The starting design is a 91-residue minibinder that rests its second and third helices against a mostly helical surface of a DUF6455 domain-containing protein from Roseovarius.

Target sequence: MPPLGDMRRHYWLVLDMARLAGVDLVAAFRDGRIDNKSWAAMVASCRMCGDVEACKDCLQDRSVGGEPPSGCRNRAKFTWLREEQKATIS

Starting design: MSLEERRRRKKERYLEEAERYIEEAERLAERYPEYSEQYKRMIEQHRRLFYRNLERLKEDSEDWEEIEDNVMLYLEGLEMIIRSLRRKLGR

Predicted starting complex, target first:
Amino acid sequence: MPPLGDMRRHYWLVLDMARLAGVDLVAAFRDGRIDNKSWAAMVASCRMCGDVEACKDCLQDRSVGGEPPSGCRNRAKFTWLREEQKATIS
Amino acid sequence: MSLEERRRRKKERYLEEAERYIEEAERLAERYPEYSEQYKRMIEQHRRLFYRNLERLKEDSEDWEEIEDNVMLYLEGLEMIIRSLRRKLGR
């Protein structure tokens, strides 16, 4: 069994990937749309990633509004949060 | 240096850093009136969870790494809060 990814590394990867996906995760947290339990689960899911290099390559392109790699375990969550964010703004 | 001594020094560093982060985060939240209360609640939630996990972090624990990860999760969350507040305040 491969070891879990480093917690600190994946914490900031989740935040960076959310930003790439157009999600303001800190605002979602601040406004109560996610809580500490959900946040911990997102970080834990990221730590189980089998392809951190695909994630890092995606972030190096520096595209805002891009899409997370298809293998990202948090992809559906980012999509949900982005849609919820749009509904709030409109 | 023994494993328990290294662990004790790590705990001291986590505590010292968390106390600095909490103080800074609270200071910044006071300067951002539109969301000051929400940020203060977020800081307090992270503070509470940080101390709860730090209390569980025993130097001789077989579960050290797992509990340490939880301590670090909320420490990183305090840094996240500070970075968010600095961005909002233009710093």

Binder helix 2 lies by the target's Phe29, Arg30 and Asn36, while helix 3 reaches across its Met7, Tyr11, Trp12 and Val26. All structures and outcomes here are computed, and nothing was measured. Each variant edits the reference, the best design so far. Edited residues belong to the binder, and the partners they touch belong to the target.

Glu76, on helix 3, touches Tyr11, forms a salt bridge with Arg8 and hydrogen-bonds to Trp12. Can Glu76Tyr be regarded as beneficial for predicted binding? Yes, it is beneficial, and this variant becomes the reference. Tyrosine lies against Met7, Arg8 and Tyr11, suggesting that a broad ring suits this patch better than a charge.

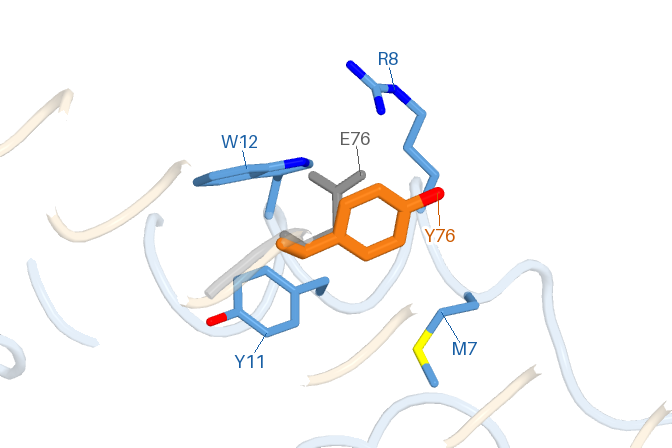
Glu76Tyr beside target Met7, Arg8, Tyr11 and Trp12, with the old side chain gray, the new one orange and target residues blue. These views use one predicted model apiece and draw its polar contacts as dashes; the discussion ignores those that don't recur across predictions.

His46, on helix 2, now hydrogen-bonds to Asn36. On helix 3, Leu73 touches Tyr11, Ala40 and Val43, and Ser84 meets Val26. Is the His46Ala, Leu73Ala, Ser84Asp variant predicted to bind more strongly? No, it appears weaker. Ala46 loses steady contact, Ala73 only grazes Met7 and Tyr11, and Asp84 sits near the similarly charged Asp24. Lost packing and repulsion may both contribute.

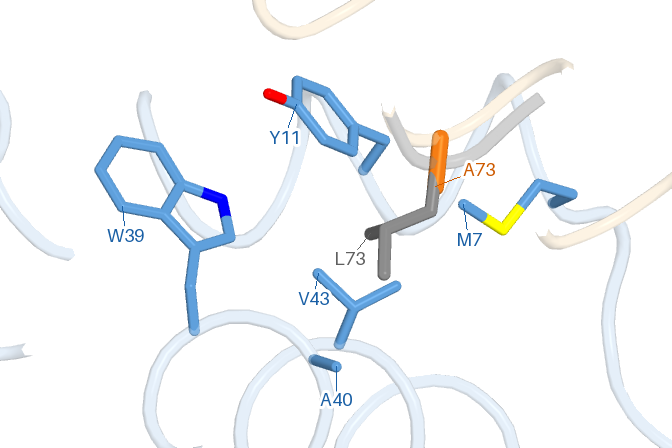
Leu73Ala with target Met7, Tyr11, Trp39, Ala40 and Val43.

Leu73 occupies its nonpolar patch, Tyr76 covers Met7, Arg8 and Tyr11, and Arg83 touches Trp12 near the positive Arg8. After Leu73His, Tyr76Phe and Arg83Ala, does predicted binding go down? Yes, it falls. His73 adds Met7 and Trp39, Phe76 keeps the same partners, and Ala83 lets go of Trp12. That loss or a polar ring in a greasy site could be responsible.

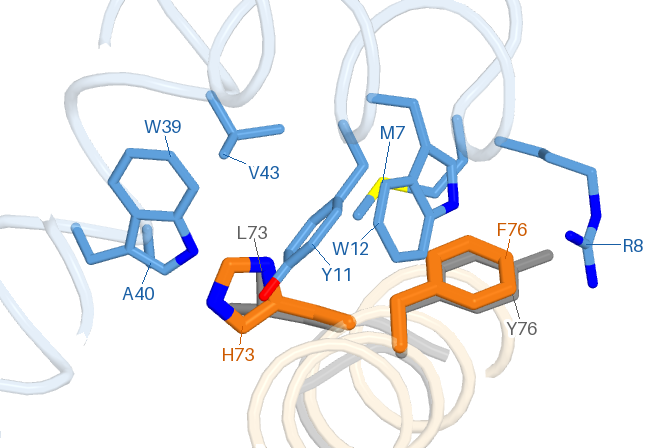
Leu73His and Tyr76Phe among target Met7, Arg8, Tyr11, Trp12, Trp39, Ala40 and Val43.

Met42, on helix 2, touches Phe29, while Arg83 meets Trp12 and Ser84 meets Val26. Can Met42Tyr, Arg83Ser and Ser84Val together be regarded as beneficial? No, they are predicted to be highly detrimental. No reliable binding arrangement emerges, so contacts cannot explain the drop.

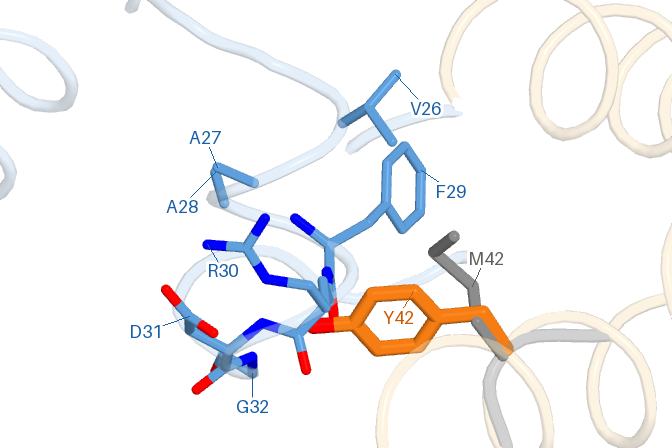
Met42Tyr laid onto the reference pose, by target Val26, Phe29, Arg30 and their neighbors.

Asp69, on helix 3, touches Met7 and forms a salt bridge with Arg47. Is the Asp69Ser variant predicted to bind more strongly? No, it appears comparable, and the reference stays. Serine hydrogen-bonds to Arg47, so a negative charge seems unnecessary here.

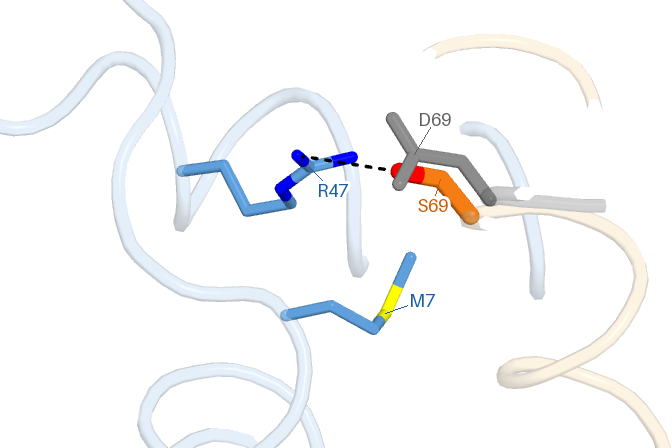
Asp69Ser with target Met7 and Arg47.

Gln45, on helix 2, only brushes Asn36. Met80, on helix 3, touches Trp12, Leu15, Val26 and Phe29, and Arg83 rests on Trp12. After Gln45Leu, Met80Phe and Arg83Lys, does predicted binding go down? No, it goes up, and this variant becomes the reference.

The binder shifts. Leu45 nestles against Leu25, Val26 and Phe29, Phe80 meets Trp12, Leu15 and Asp16, and Lys83 keeps Trp12. Helix 2 leaves the target's Arg30, and the binder's Arg41 gains a salt bridge with Asp24. Better coverage of nonpolar surface probably helps, though this variant cannot separate the edits.

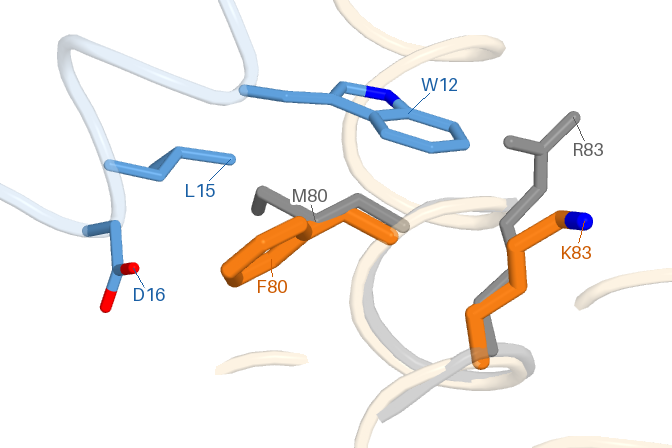
Met80Phe and Arg83Lys by target Trp12, Leu15 and Asp16, with the old binder laid onto the new pose.

Tyr74, on helix 3, hydrogen-bonds to Asn36 and lies against both it and Trp39. Can Tyr74Val be regarded as beneficial? No, it is predicted to be highly detrimental, and the placement becomes uncertain. Valine lacks the ring's reach and its hydroxyl, and either could matter.

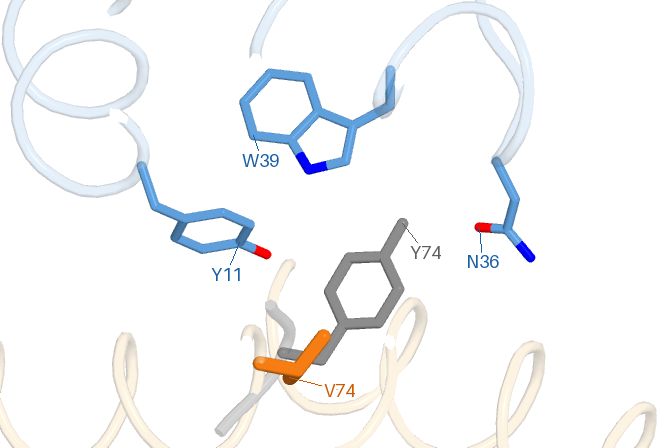
Tyr74Val with target Tyr11, Asn36 and Trp39.

Leu45 covers Leu25, Val26 and Phe29, and His46 now touches and hydrogen-bonds to Tyr11. Tyr76 meets Met7 and Arg8, with a backbone hydrogen bond to Trp12. Is the Leu45Glu, His46Leu, Tyr76Phe variant predicted to bind more strongly? No, it appears much weaker. The binder moves, with Glu45 and Leu46 merely skimming Asn36 and Phe76 touching Met7, Arg8 and Tyr11. A charge facing the nonpolar patch and the loss of histidine's hydrogen bond are both plausible causes.

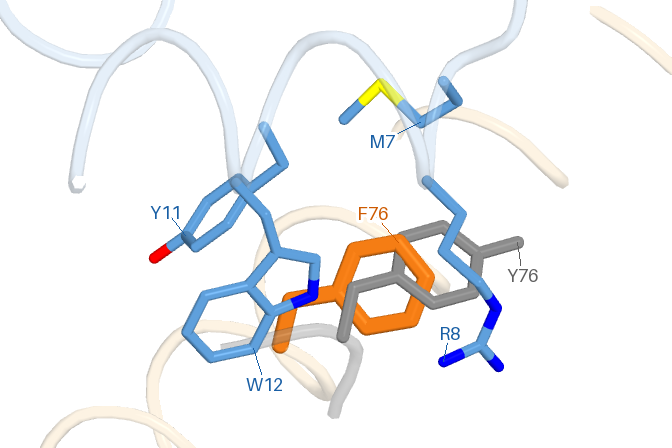
Tyr76Phe with target Met7, Arg8, Tyr11 and Trp12.

Asn53, on helix 2, hydrogen-bonds to Asn36. After Asn53Thr, does predicted binding go down? Yes, it does. Threonine hardly reaches Asn36, and the binder's Tyr74 loses Trp39. Asparagine's longer reach probably helps secure this edge.

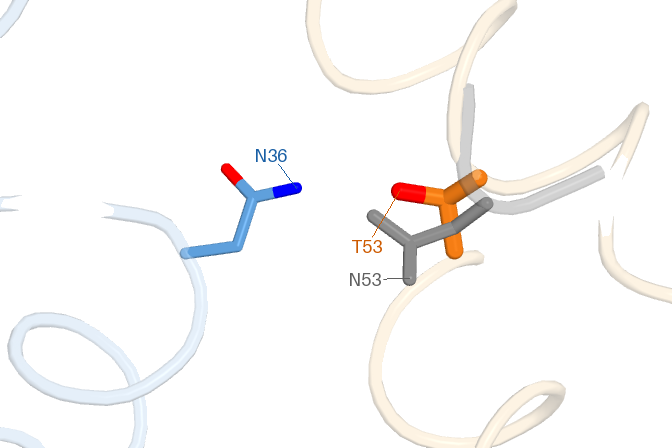
Asn53Thr beside target Asn36.

His46 rests against Tyr11 and hydrogen-bonds to it. Can His46Ala alone be regarded as beneficial? No, the predicted harm is large, and no dependable pose is found. Alanine offers neither a ring nor a polar group, which suggests that histidine anchors this arrangement.

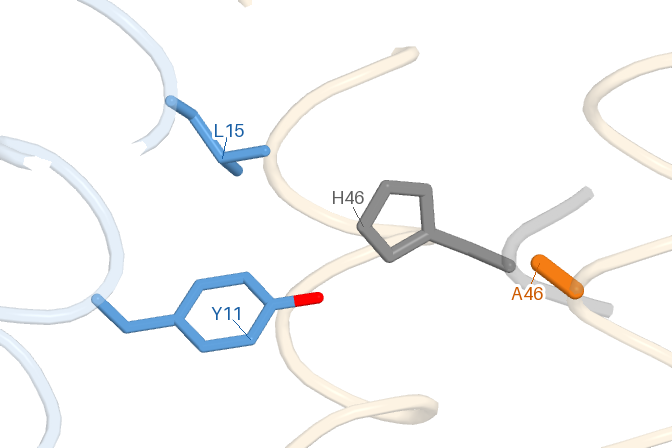
His46Ala with target Tyr11 and Leu15.

Along helix 3, Tyr74 holds Asn36 and Trp39, Glu79 pairs with Arg8 and touches Trp12, and Arg87 lies near the positive Arg62. Is the Tyr74Glu, Glu79Ala, Arg87Leu variant predicted to bind more strongly? No, it appears far weaker, with no trustworthy placement. Losing Tyr74 could suffice, as the valine variant suggests, but the other edits may contribute.

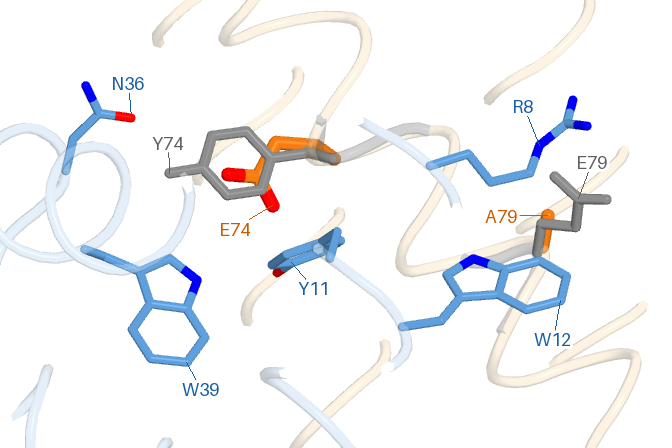
Tyr74Glu and Glu79Ala laid onto the reference pose, by target Arg8, Tyr11, Trp12, Asn36 and Trp39.

Arg87 sits close to the like charge of Arg62. After Arg87Lys, does predicted binding go down? No, it stays level, and the reference is retained. Lysine makes no lasting contact, so the nearby charge apparently costs little.

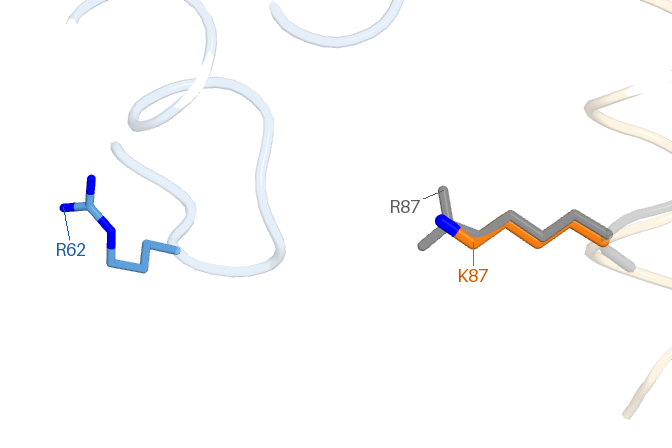
Arg87Lys near target Arg62.

Met42 and Leu45 share Leu25 and Val26, Leu45 also reaches Phe29, and Phe80 covers Trp12, Leu15 and Asp16. Can Met42Trp, Leu45Trp and Phe80Thr together be regarded as beneficial? No, they are predicted to be detrimental. In a shifted pose, Trp42 meets Trp12, Leu15 and Arg19, Trp45 adds Leu15 and Trp39, and Thr80 keeps only Trp12. The binder's Leu73 loses Met7 and Val43, so the tryptophans' gains may come at the expense of helix 3.

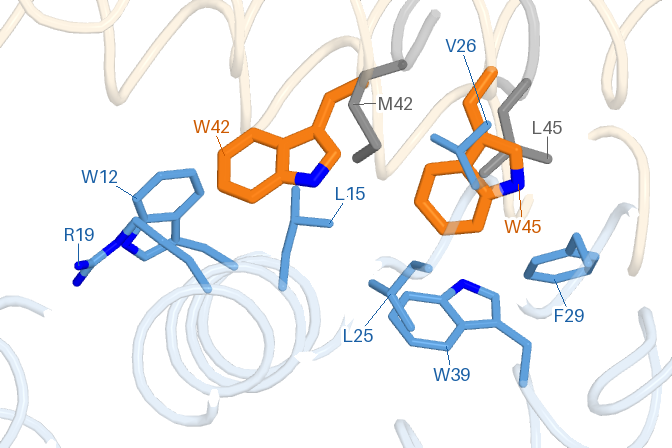
Met42Trp and Leu45Trp among target Trp12, Leu15, Arg19, Leu25, Val26, Phe29 and Trp39.

Phe80 lies against Trp12, Leu15 and Asp16. Is the Phe80Met variant, which restores the starting residue, predicted to bind more strongly? No, it appears much weaker. The binder slips, leaving methionine touching only Arg8. With Leu45 and Lys83 present, the rigid ring seems necessary to hold the pose.

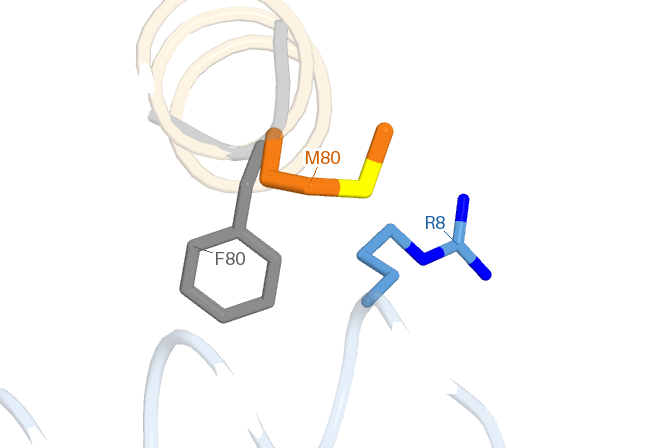
Phe80Met by target Arg8, with the old binder laid onto the new pose.

On helix 2, Leu45 covers Leu25, Val26 and Phe29, Leu49 touches Phe29, and Asn53 bonds to Asn36. After Leu45Glu, Leu49Asn and Asn53Leu, does predicted binding go down? Yes, sharply. The binder moves, Glu45 and Asn49 only graze Asn36, and Leu53 finds no steady partner. The likely trouble is a reversed pattern, with polar groups offered to greasy surface and leucine to a hydrogen-bonding partner.

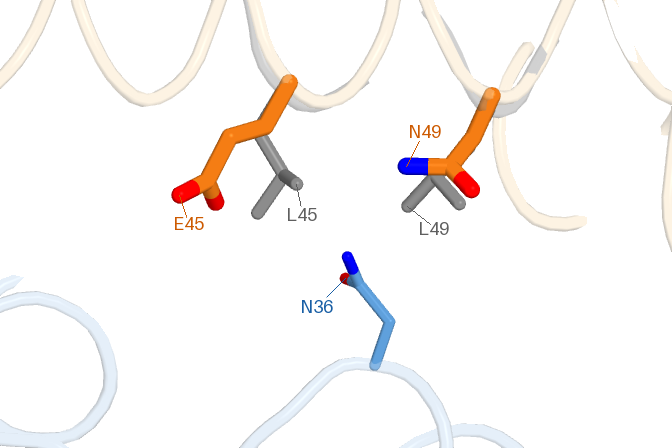
Leu45Glu and Leu49Asn near target Asn36, with the old binder laid onto the new pose.

Met42 touches Leu25 and Val26, Asn53 bonds to Asn36, and Leu73 meets Met7, Tyr11 and Val43. Can Met42Ser, Asn53Gly and Leu73Arg together be regarded as beneficial? No, they are predicted to be highly detrimental, and the pose is unresolved. Shorter side chains, a helix-loosening glycine and a charge in a nonpolar site could each contribute.

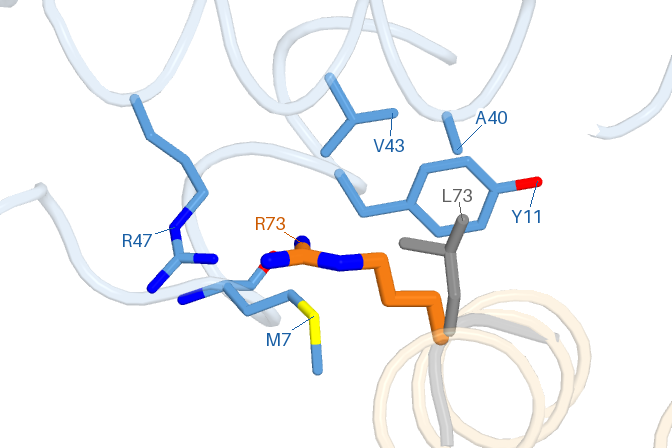
Leu73Arg laid onto the reference pose, by target Met7, Tyr11, Ala40, Val43 and Arg47.

The best design overall carries Gln45Leu, Glu76Tyr, Met80Phe and Arg83Lys. It is predicted to bind far better than the start, with a confidently modelled interface.

Final design: MSLEERRRRKKERYLEEAERYIEEAERLAERYPEYSEQYKRMIELHRRLFYRNLERLKEDSEDWEEIEDNVMLYLYGLEFIIKSLRRKLGR

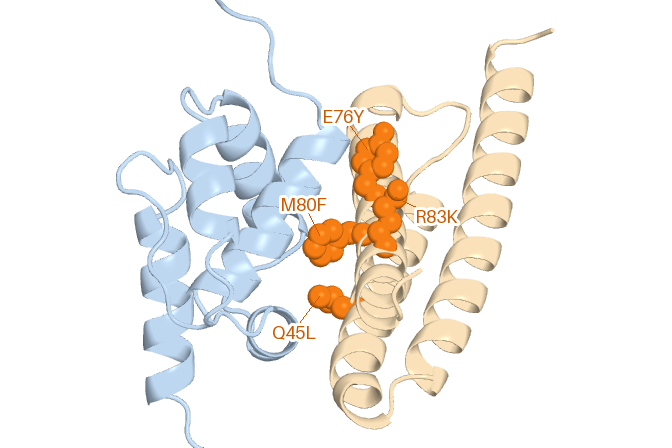
The final complex, with the target pale blue, the binder pale orange and side chains that differ from the start as orange spheres.

Against this target, the predictions favor aromatic residues on binder helix 3: Tyr74 by the target's Asn36 and Trp39, Tyr76 by its Met7 and Arg8, and Phe80 by its Trp12 and Leu15. They also favor well-placed hydrogen bonds from helix 2, His46 to the target's Tyr11 and Asn53 to its Asn36. Single edits support each of these positions.

Combined edits suggest, less firmly, keeping medium-sized nonpolar side chains at binder positions 42, 45 and 49, over the target's Leu25, Val26 and Phe29, and at 73, against its Met7, Tyr11 and Val43. Binder Arg41 and Glu79 add salt bridges to the target's Asp24 and Arg8, though neither is tested alone, while positions 69 and 87 tolerate serine and lysine respectively. The predictions favor designs that avoid shrinking the anchoring side chains, placing charges on the nonpolar patches, or adding bulk that displaces existing contacts.